Reading a minibinder interface on a bacterial EthD domain

The surface this binder covered on its target, a bacterial EthD domain-containing protein, was mostly helical. Lysines were scattered along it, with a stretch of small alanine and glycine residues among them. Beside that stretch, a helical leucine and methionine joined an isoleucine and a phenylalanine from a strand to form a nonpolar patch.

Target sequence: MYKLIAIYKIPNDIDAFEKHYNEVHGPLAAKVPGLVELRVNKIQGTPAGASNLHIIAEMVFKNKDDFKVAMKSEENAAAGKDLMSFAKDIVSIHFAEEVVTKPL

Starting binder sequence: SMEKIVAGMTIKTLEDFAIFLKIQLEIDQNHLKYLEESGKASEAQLAEARDDVQDQAEFYQEHLAVLEARKKAAQ

Co-folded model of the target and the binder:
Amino acid sequence: MYKLIAIYKIPNDIDAFEKHYNEVHGPLAAKVPGLVELRVNKIQGTPAGASNLHIIAEMVFKNKDDFKVAMKSEENAAAGKDLMSFAKDIVSIHFAEEVVTKPL
Amino acid sequence: SMEKIVAGMTIKTLEDFAIFLKIQLEIDQNHLKYLEESGKASEAQLAEARDDVQDQAEFYQEHLAVLEARKKAAQ
Repeated sequence: MYKLIAIYKIPNDIDAFEKHYNEVHGPLAAKVPGLVELRVNKIQGTPAGASNLHIIAEMVFKNKDDFKVAMKSEENAAAGKDLMSFAKDIVSIHFAEEVVTKPL
Repeated sequence: SMEKIVAGMTIKTLEDFAIFLKIQLEIDQNHLKYLEESGKASEAQLAEARDDVQDQAEFYQEHLAVLEARKKAAQ
């Protein structure tokens, strides 16, 4: 599996961020071609806990070739420009190859 | 084509997409640099990372060309 991972710091206005994320950004990201799964992990640590992170989102693709095709799509362009419009100051983007898949 | 991919975008949204593409190019450039500096990357890994950078750079430059053309047309 090959992934785009978006990591979000705690936004200034959590309710406004989550409303836009759920109503606008999530639907756009879900349309990206070749996407096998969209995983959205809301960090459950308290603000007083060890985490300054709010969300870790994973866009999962079967392989790197499918990911590269997806990154050139109209649907990804819509998701990417939307991401920058509301989250550019709090998001970091990472590309990752999944290398361990053995259940224990 | 890039024009088809970004059809209907405003100049503001074209600028937002340019920021997104720049981030992607920097990820590929930094990965290549890491592999080059590790001393442990295979020639196949280096070749793939160089191709990734080239492909992403070309895509980014195509977008900048579209953005520049639309800014000029809006004057």

The 75-residue minibinder met this surface with three helices and a loop. Its first helix and the loop lay against target Glu74 and Ala77, its second helix ran from target Ala77 past Met84 to Ile93 and Phe95, and its third faced target Lys64, Lys68 and Lys72.

All structures here were modelled, and every verdict on binding was predicted from them, not measured. Each design made one substitution in the working design, meaning the best so far, and was compared with it.

1. I19E made the design less likely to bind, by the model. In the second helix, Ile19 had rested against target Met84. Glutamate kept that contact and added a salt bridge to target Lys88, while binder Met9 picked up target Lys81. The added contacts did not account for the result, though placing a charge beside a nonpolar methionine may have cost more than the bridge returned. Ile19 stayed.

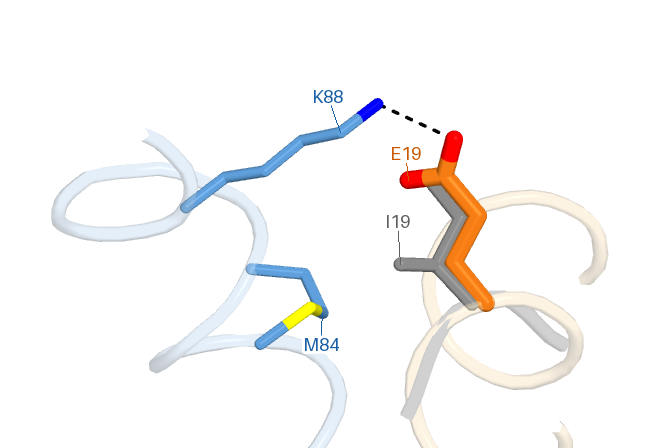
I19E beside target Met84 and Lys88, with the old side chain in gray, the new one in orange and target residues in blue. Only one of the repeated predictions is pictured each time, with dashes for its possible hydrogen bonds; the discussion ignores those that don't recur across predictions.

2. F20H gave a poorer predicted binder. Phe20, in the middle of the second helix, had covered target Gly80, Leu83, Met84 and Ile93. The histidine variant could not be placed reliably, so its contacts were unknown. A smaller, more polar ring was plausibly a poor match for these greasy surroundings, and phenylalanine was kept.

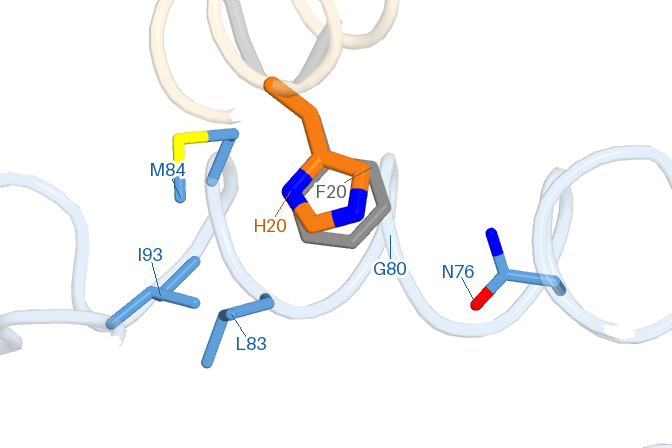
F20H with target Asn76, Gly80, Leu83, Met84 and Ile93.

3. With M9F, the model found the design far more likely to bind. Met9, in the binder's loop, had touched target Ala77, and phenylalanine reached both Ala77 and Lys81. A broad, rigid ring may have suited the low surface at the alanine and the hydrocarbon stem of the lysine, which offers nonpolar packing despite its charged tip. M9F entered the working design.

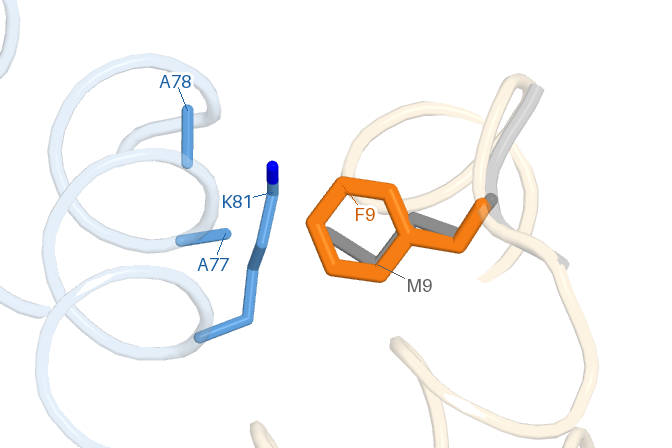
M9F near target Ala77, Ala78 and Lys81.

4. I27M produced a much poorer predicted binder and was dropped. Ile27, farther along the second helix, had sat against the target's strand at Ile93 and Phe95. No trustworthy pose emerged with methionine. Both side chains are nonpolar, so the compact, branched shape of isoleucine may have been what mattered.

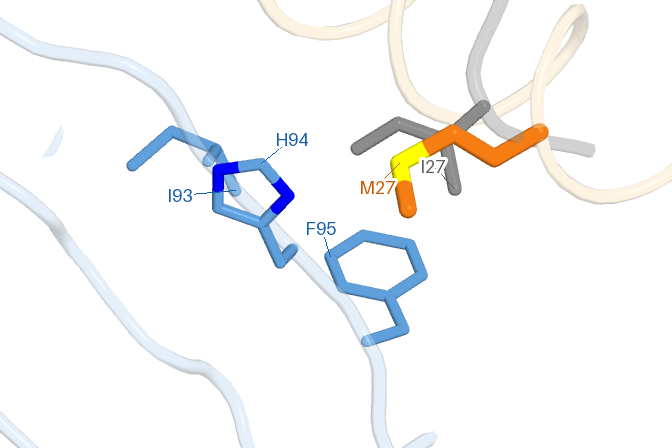
I27M with target Ile93, His94 and Phe95.

5. F17G left the design less likely to bind, by the model. From the second helix, Phe17 had leaned on target Ala77, whereas glycine only grazed target Lys81. Removing the ring gave up packing surface, and glycine's flexibility may also have loosened the helix. The substitution was not kept.

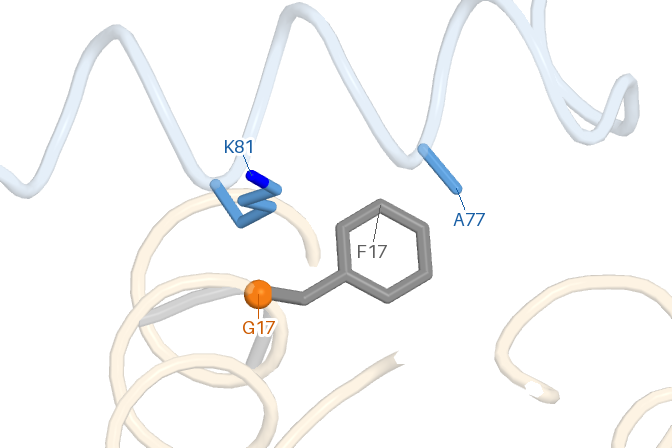
F17G near target Ala77 and Lys81.

6. F17Y yielded a better predicted binder. Tyrosine lay against target Ala77 just as phenylalanine had, so the contacts did not explain the gain. One possibility is that it preserved the ring's packing while its hydroxyl suited a partly exposed site. The working design now carried M9F/F17Y.

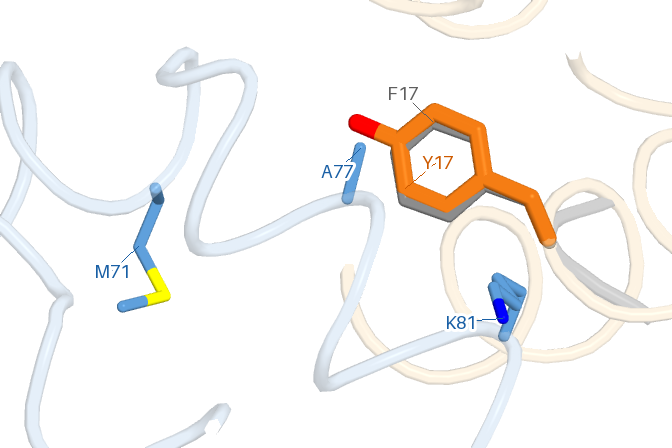
F17Y with target Met71, Ala77 and Lys81.

7. After F59Y, the design was about as likely to bind as before, by the model. At this third-helix position, either ring rested against target Lys72. The added hydroxyl apparently neither helped nor hindered that packing, and Phe59 remained.

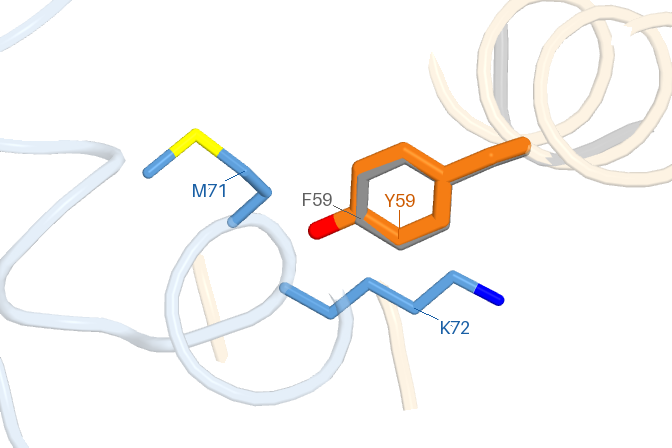
F59Y beside target Met71 and Lys72.

8. D52Y made a far poorer predicted binder. Asp52, in the third helix, had formed salt bridges with target Lys64 and Lys68, while tyrosine merely lay against Lys68. Binder Glu48 also switched its salt bridge from Lys64 to Lys68. A neutral ring seemed unable to replace a negative charge serving neighbouring lysines, so Asp52 was retained.

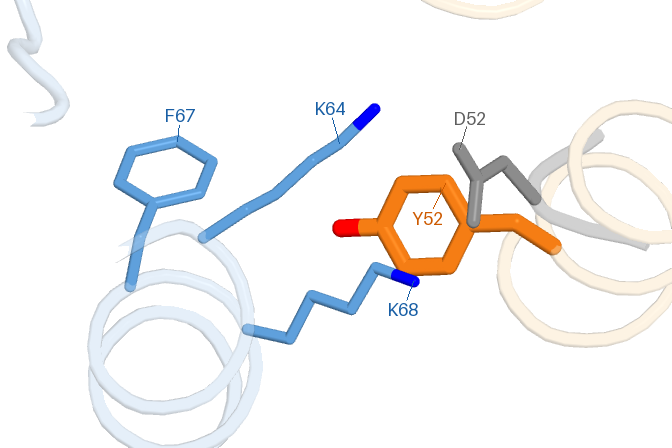
D52Y with target Lys64, Phe67 and Lys68.

9. The F20A design was much less likely to bind, by the model. Where phenylalanine had spanned target Gly80, Leu83, Met84 and Ile93, alanine made no consistent contact, and binder Asp16 lost a contact it had with target Ser85 in the working design. A methyl group was probably too short to reach the patch. Phe20 stayed.

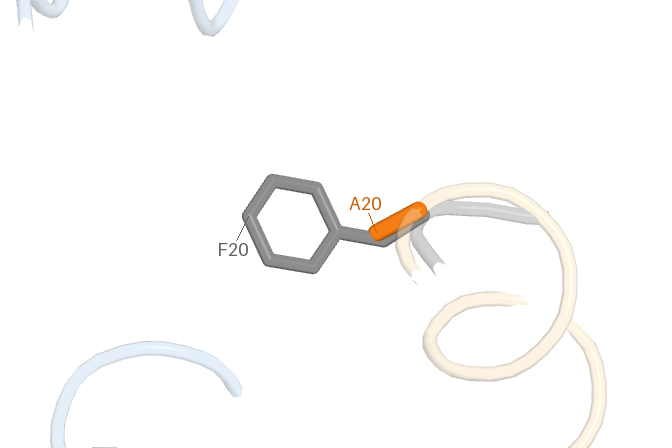
F20A, with the old binder laid onto the new pose and no target residues drawn.

10. I19Q gave an essentially unchanged predicted binder. Glutamine touched target Met84 as isoleucine had. Elsewhere, binder Asp55 moved its salt bridge from target Lys72, its partner in the working design, to Lys68, and binder Asp16 let go of target Ser85. Since glutamine resembles glutamate without the charge, this suggested that charge had been the trouble with I19E. The working design kept Ile19.

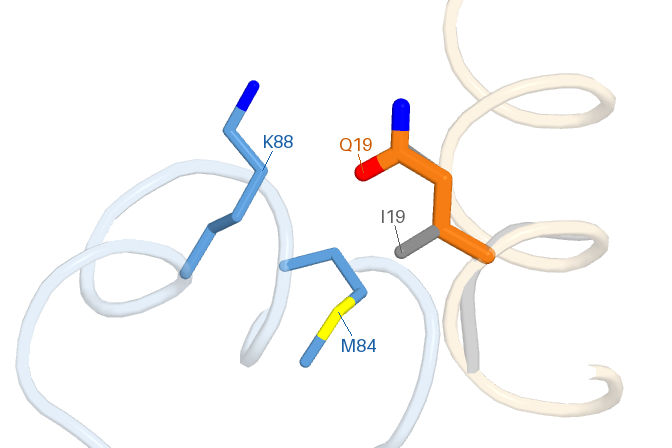
I19Q beside target Met84 and Lys88.

11. By the model, F9L made binding far less likely. Leucine in the loop held on to target Lys81 but lost Ala77. Other contacts shifted too: binder Lys4 gained target Glu74 and binder Tyr17 gained target Lys81, while binder Asp16 lost target Lys81 and Ser85, and binder Phe20 lost target Leu83. The flat ring may have helped seat the neighbouring helix in a way a branched chain could not. Phe9 was retained.

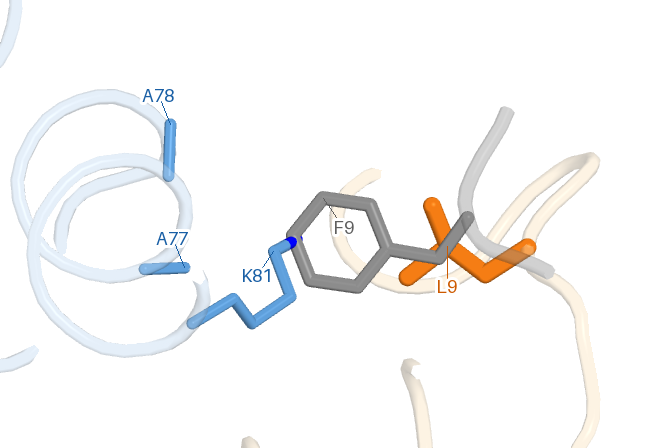
F9L near target Ala77, Ala78 and Lys81.

12. Y17D resulted in a much poorer predicted binder. Tyrosine had covered target Ala77, and the aspartate variant's placement was too uncertain to read contacts from. Together with the glycine result, this suggested that position 17 needed a ring's bulk, which a short acid could not replace even with target Lys81 nearby. Tyr17 stayed.

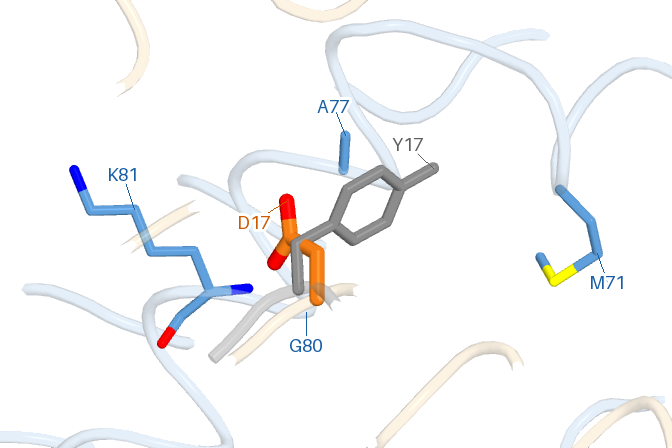
Y17D with target Met71, Ala77, Gly80 and Lys81.

13. With F59S, the design became far less likely to bind, by the model. Phenylalanine had packed against target Lys72, which serine scarcely reached. Because tyrosine had been tolerated here, the likely requirement was a large surface to lay along the lysine. Serine was set aside.

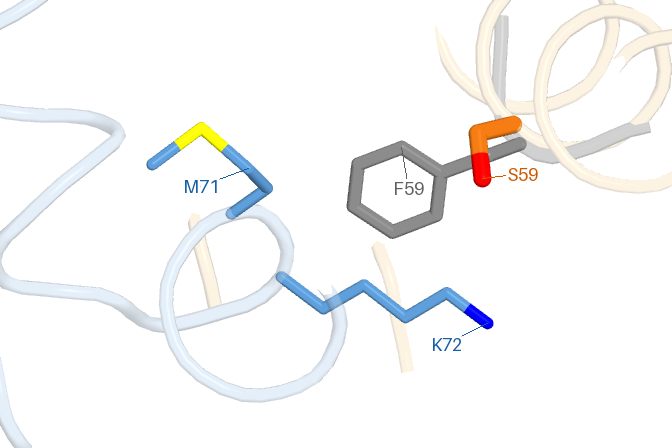
F59S beside target Met71 and Lys72.

14. F20I gave a far poorer predicted binder and was not carried forward. The model found no dependable arrangement to compare with Phe20's fit against target Gly80, Leu83, Met84 and Ile93. Being nonpolar was apparently not enough: isoleucine branches close to the backbone and may have lacked the necessary reach or shape.

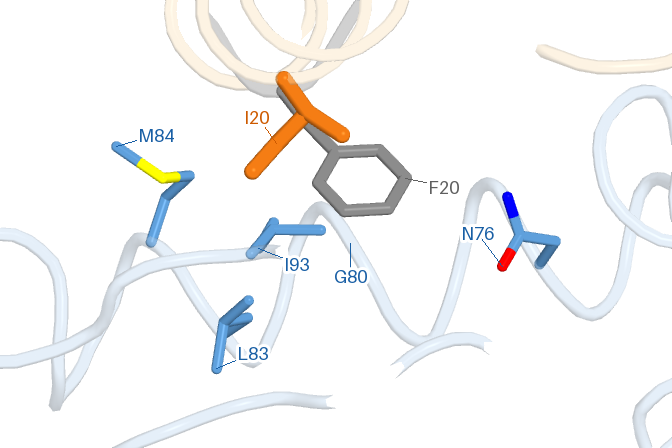
F20I with target Asn76, Gly80, Leu83, Met84 and Ile93.

15. T13D made the design more likely to bind, by the model. Thr13, early in the second helix, had touched target Lys81, and aspartate kept that contact while adding a salt bridge to it. Binder Phe9 also gained target Ala78, and binder Asp55 traded its bridge with target Lys72 for one with Lys68. The new charge pair was a plausible cause, perhaps helped by aspartate's general suitability near the start of a helix. The working design became M9F/T13D/F17Y.

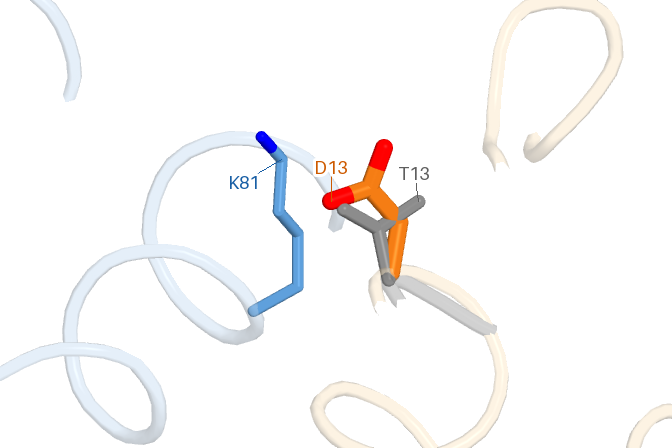
T13D beside target Lys81.

16. I19L was neither a better nor a poorer predicted binder. Leucine preserved the contact with target Met84 and also reached target Lys88. That extra touch brought no evident benefit, and Ile19 stayed.

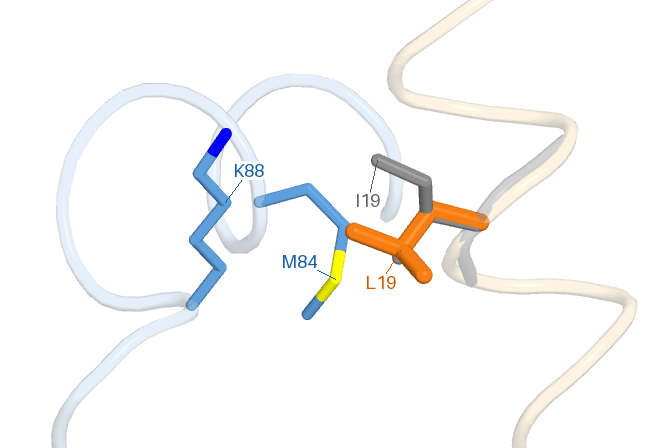
I19L with target Met84 and Lys88.

17. The model rated F20M about as likely to bind as the working design. Methionine met the same target residues as phenylalanine: Gly80, Leu83, Met84 and Ile93. Its long, flexible, nonpolar chain could presumably fill a space that histidine, alanine and isoleucine had not suited, so a ring seemed optional here. With no clear gain, Phe20 was kept.

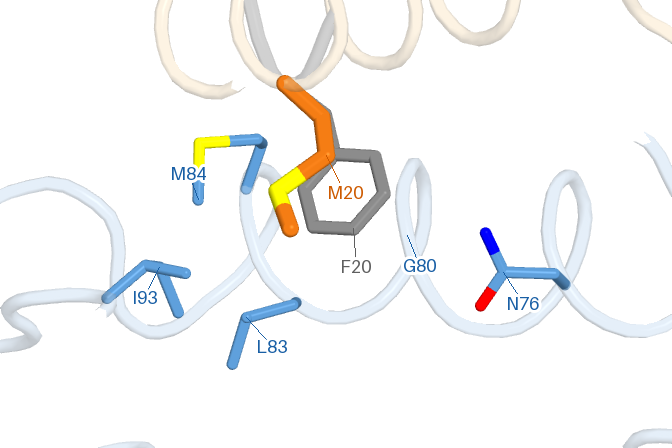
F20M among target Asn76, Gly80, Leu83, Met84 and Ile93.

18. F9Q led to a poorer predicted binder. The loop's phenylalanine had covered target Ala77, Ala78 and Lys81, and glutamine only brushed them. Like methionine and leucine, it lacked the broad aromatic face that this spot appeared to prefer. Phe9 remained.

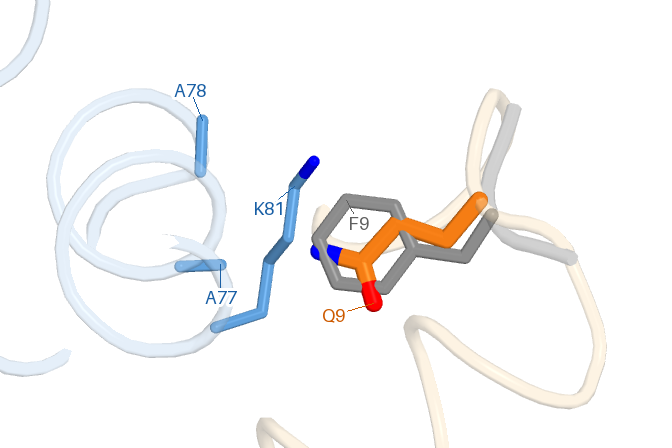
F9Q near target Ala77, Ala78 and Lys81.

19. I19T left the modelled likelihood of binding about the same. Threonine, though smaller and more polar than isoleucine, still touched target Met84. This fitted a position that accepted varied uncharged side chains, and the working design was unchanged.

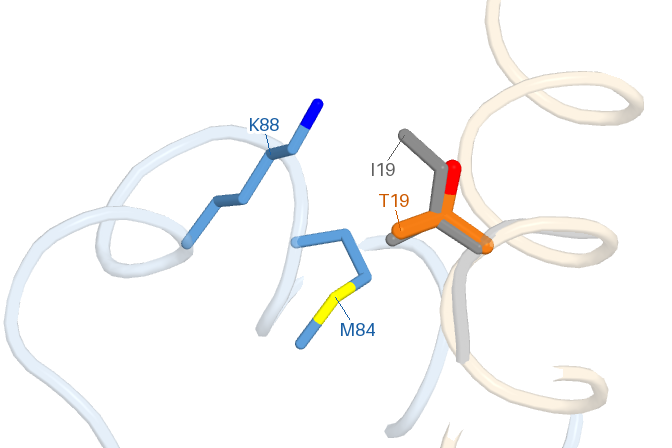
I19T beside target Met84 and Lys88.

The best design overall was M9F/T13D/F17Y, a far better predicted binder than the start, with a confidently modelled interface.

Final binder sequence: SMEKIVAGFTIKDLEDYAIFLKIQLEIDQNHLKYLEESGKASEAQLAEARDDVQDQAEFYQEHLAVLEARKKAAQ

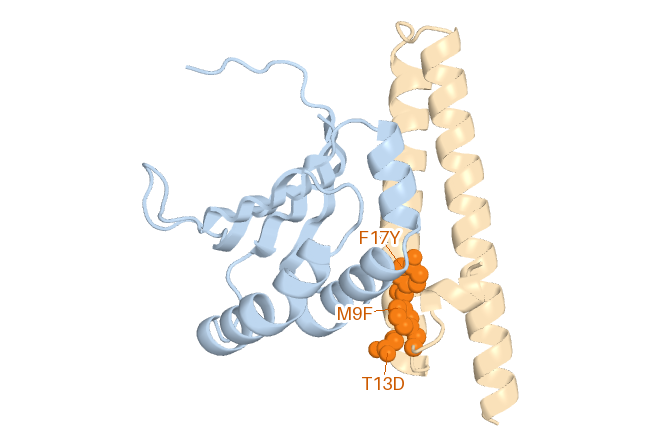
The whole final complex, with the target in pale blue, the binder in pale orange and the side chains of M9F/T13D/F17Y as orange spheres.

Against this target, the predictions favored a nonpolar core on the binder's second helix. Position 20 needed a long hydrophobic side chain, phenylalanine or methionine, over target Gly80, Leu83, Met84 and Ile93. Position 27 preferred isoleucine to methionine against target Ile93 and Phe95. Around target Ala77, aromatic rings did best: phenylalanine at binder position 9 and tyrosine at 17.

The target's lysines were best met in two ways, with aspartates at binder positions 13 and 52 pairing with Lys81 and with Lys64 and Lys68 respectively, and with phenylalanine or tyrosine at 59 lying against Lys72. Binder position 19 was permissive, accepting isoleucine, leucine, glutamine or threonine. Binder Ile5, Asp16, Ile23, Gln24, Glu48 and Asp55 also made contact but were never varied, so their preferences remained open.

The predictions disfavored small or polar replacements at 20, non-aromatic ones at 9, 17 and 59, and trading the charge at 52 for a ring. They also disfavored acids at 17 and 19, where a nearby target lysine was not reason enough to put a charge in place of nonpolar packing.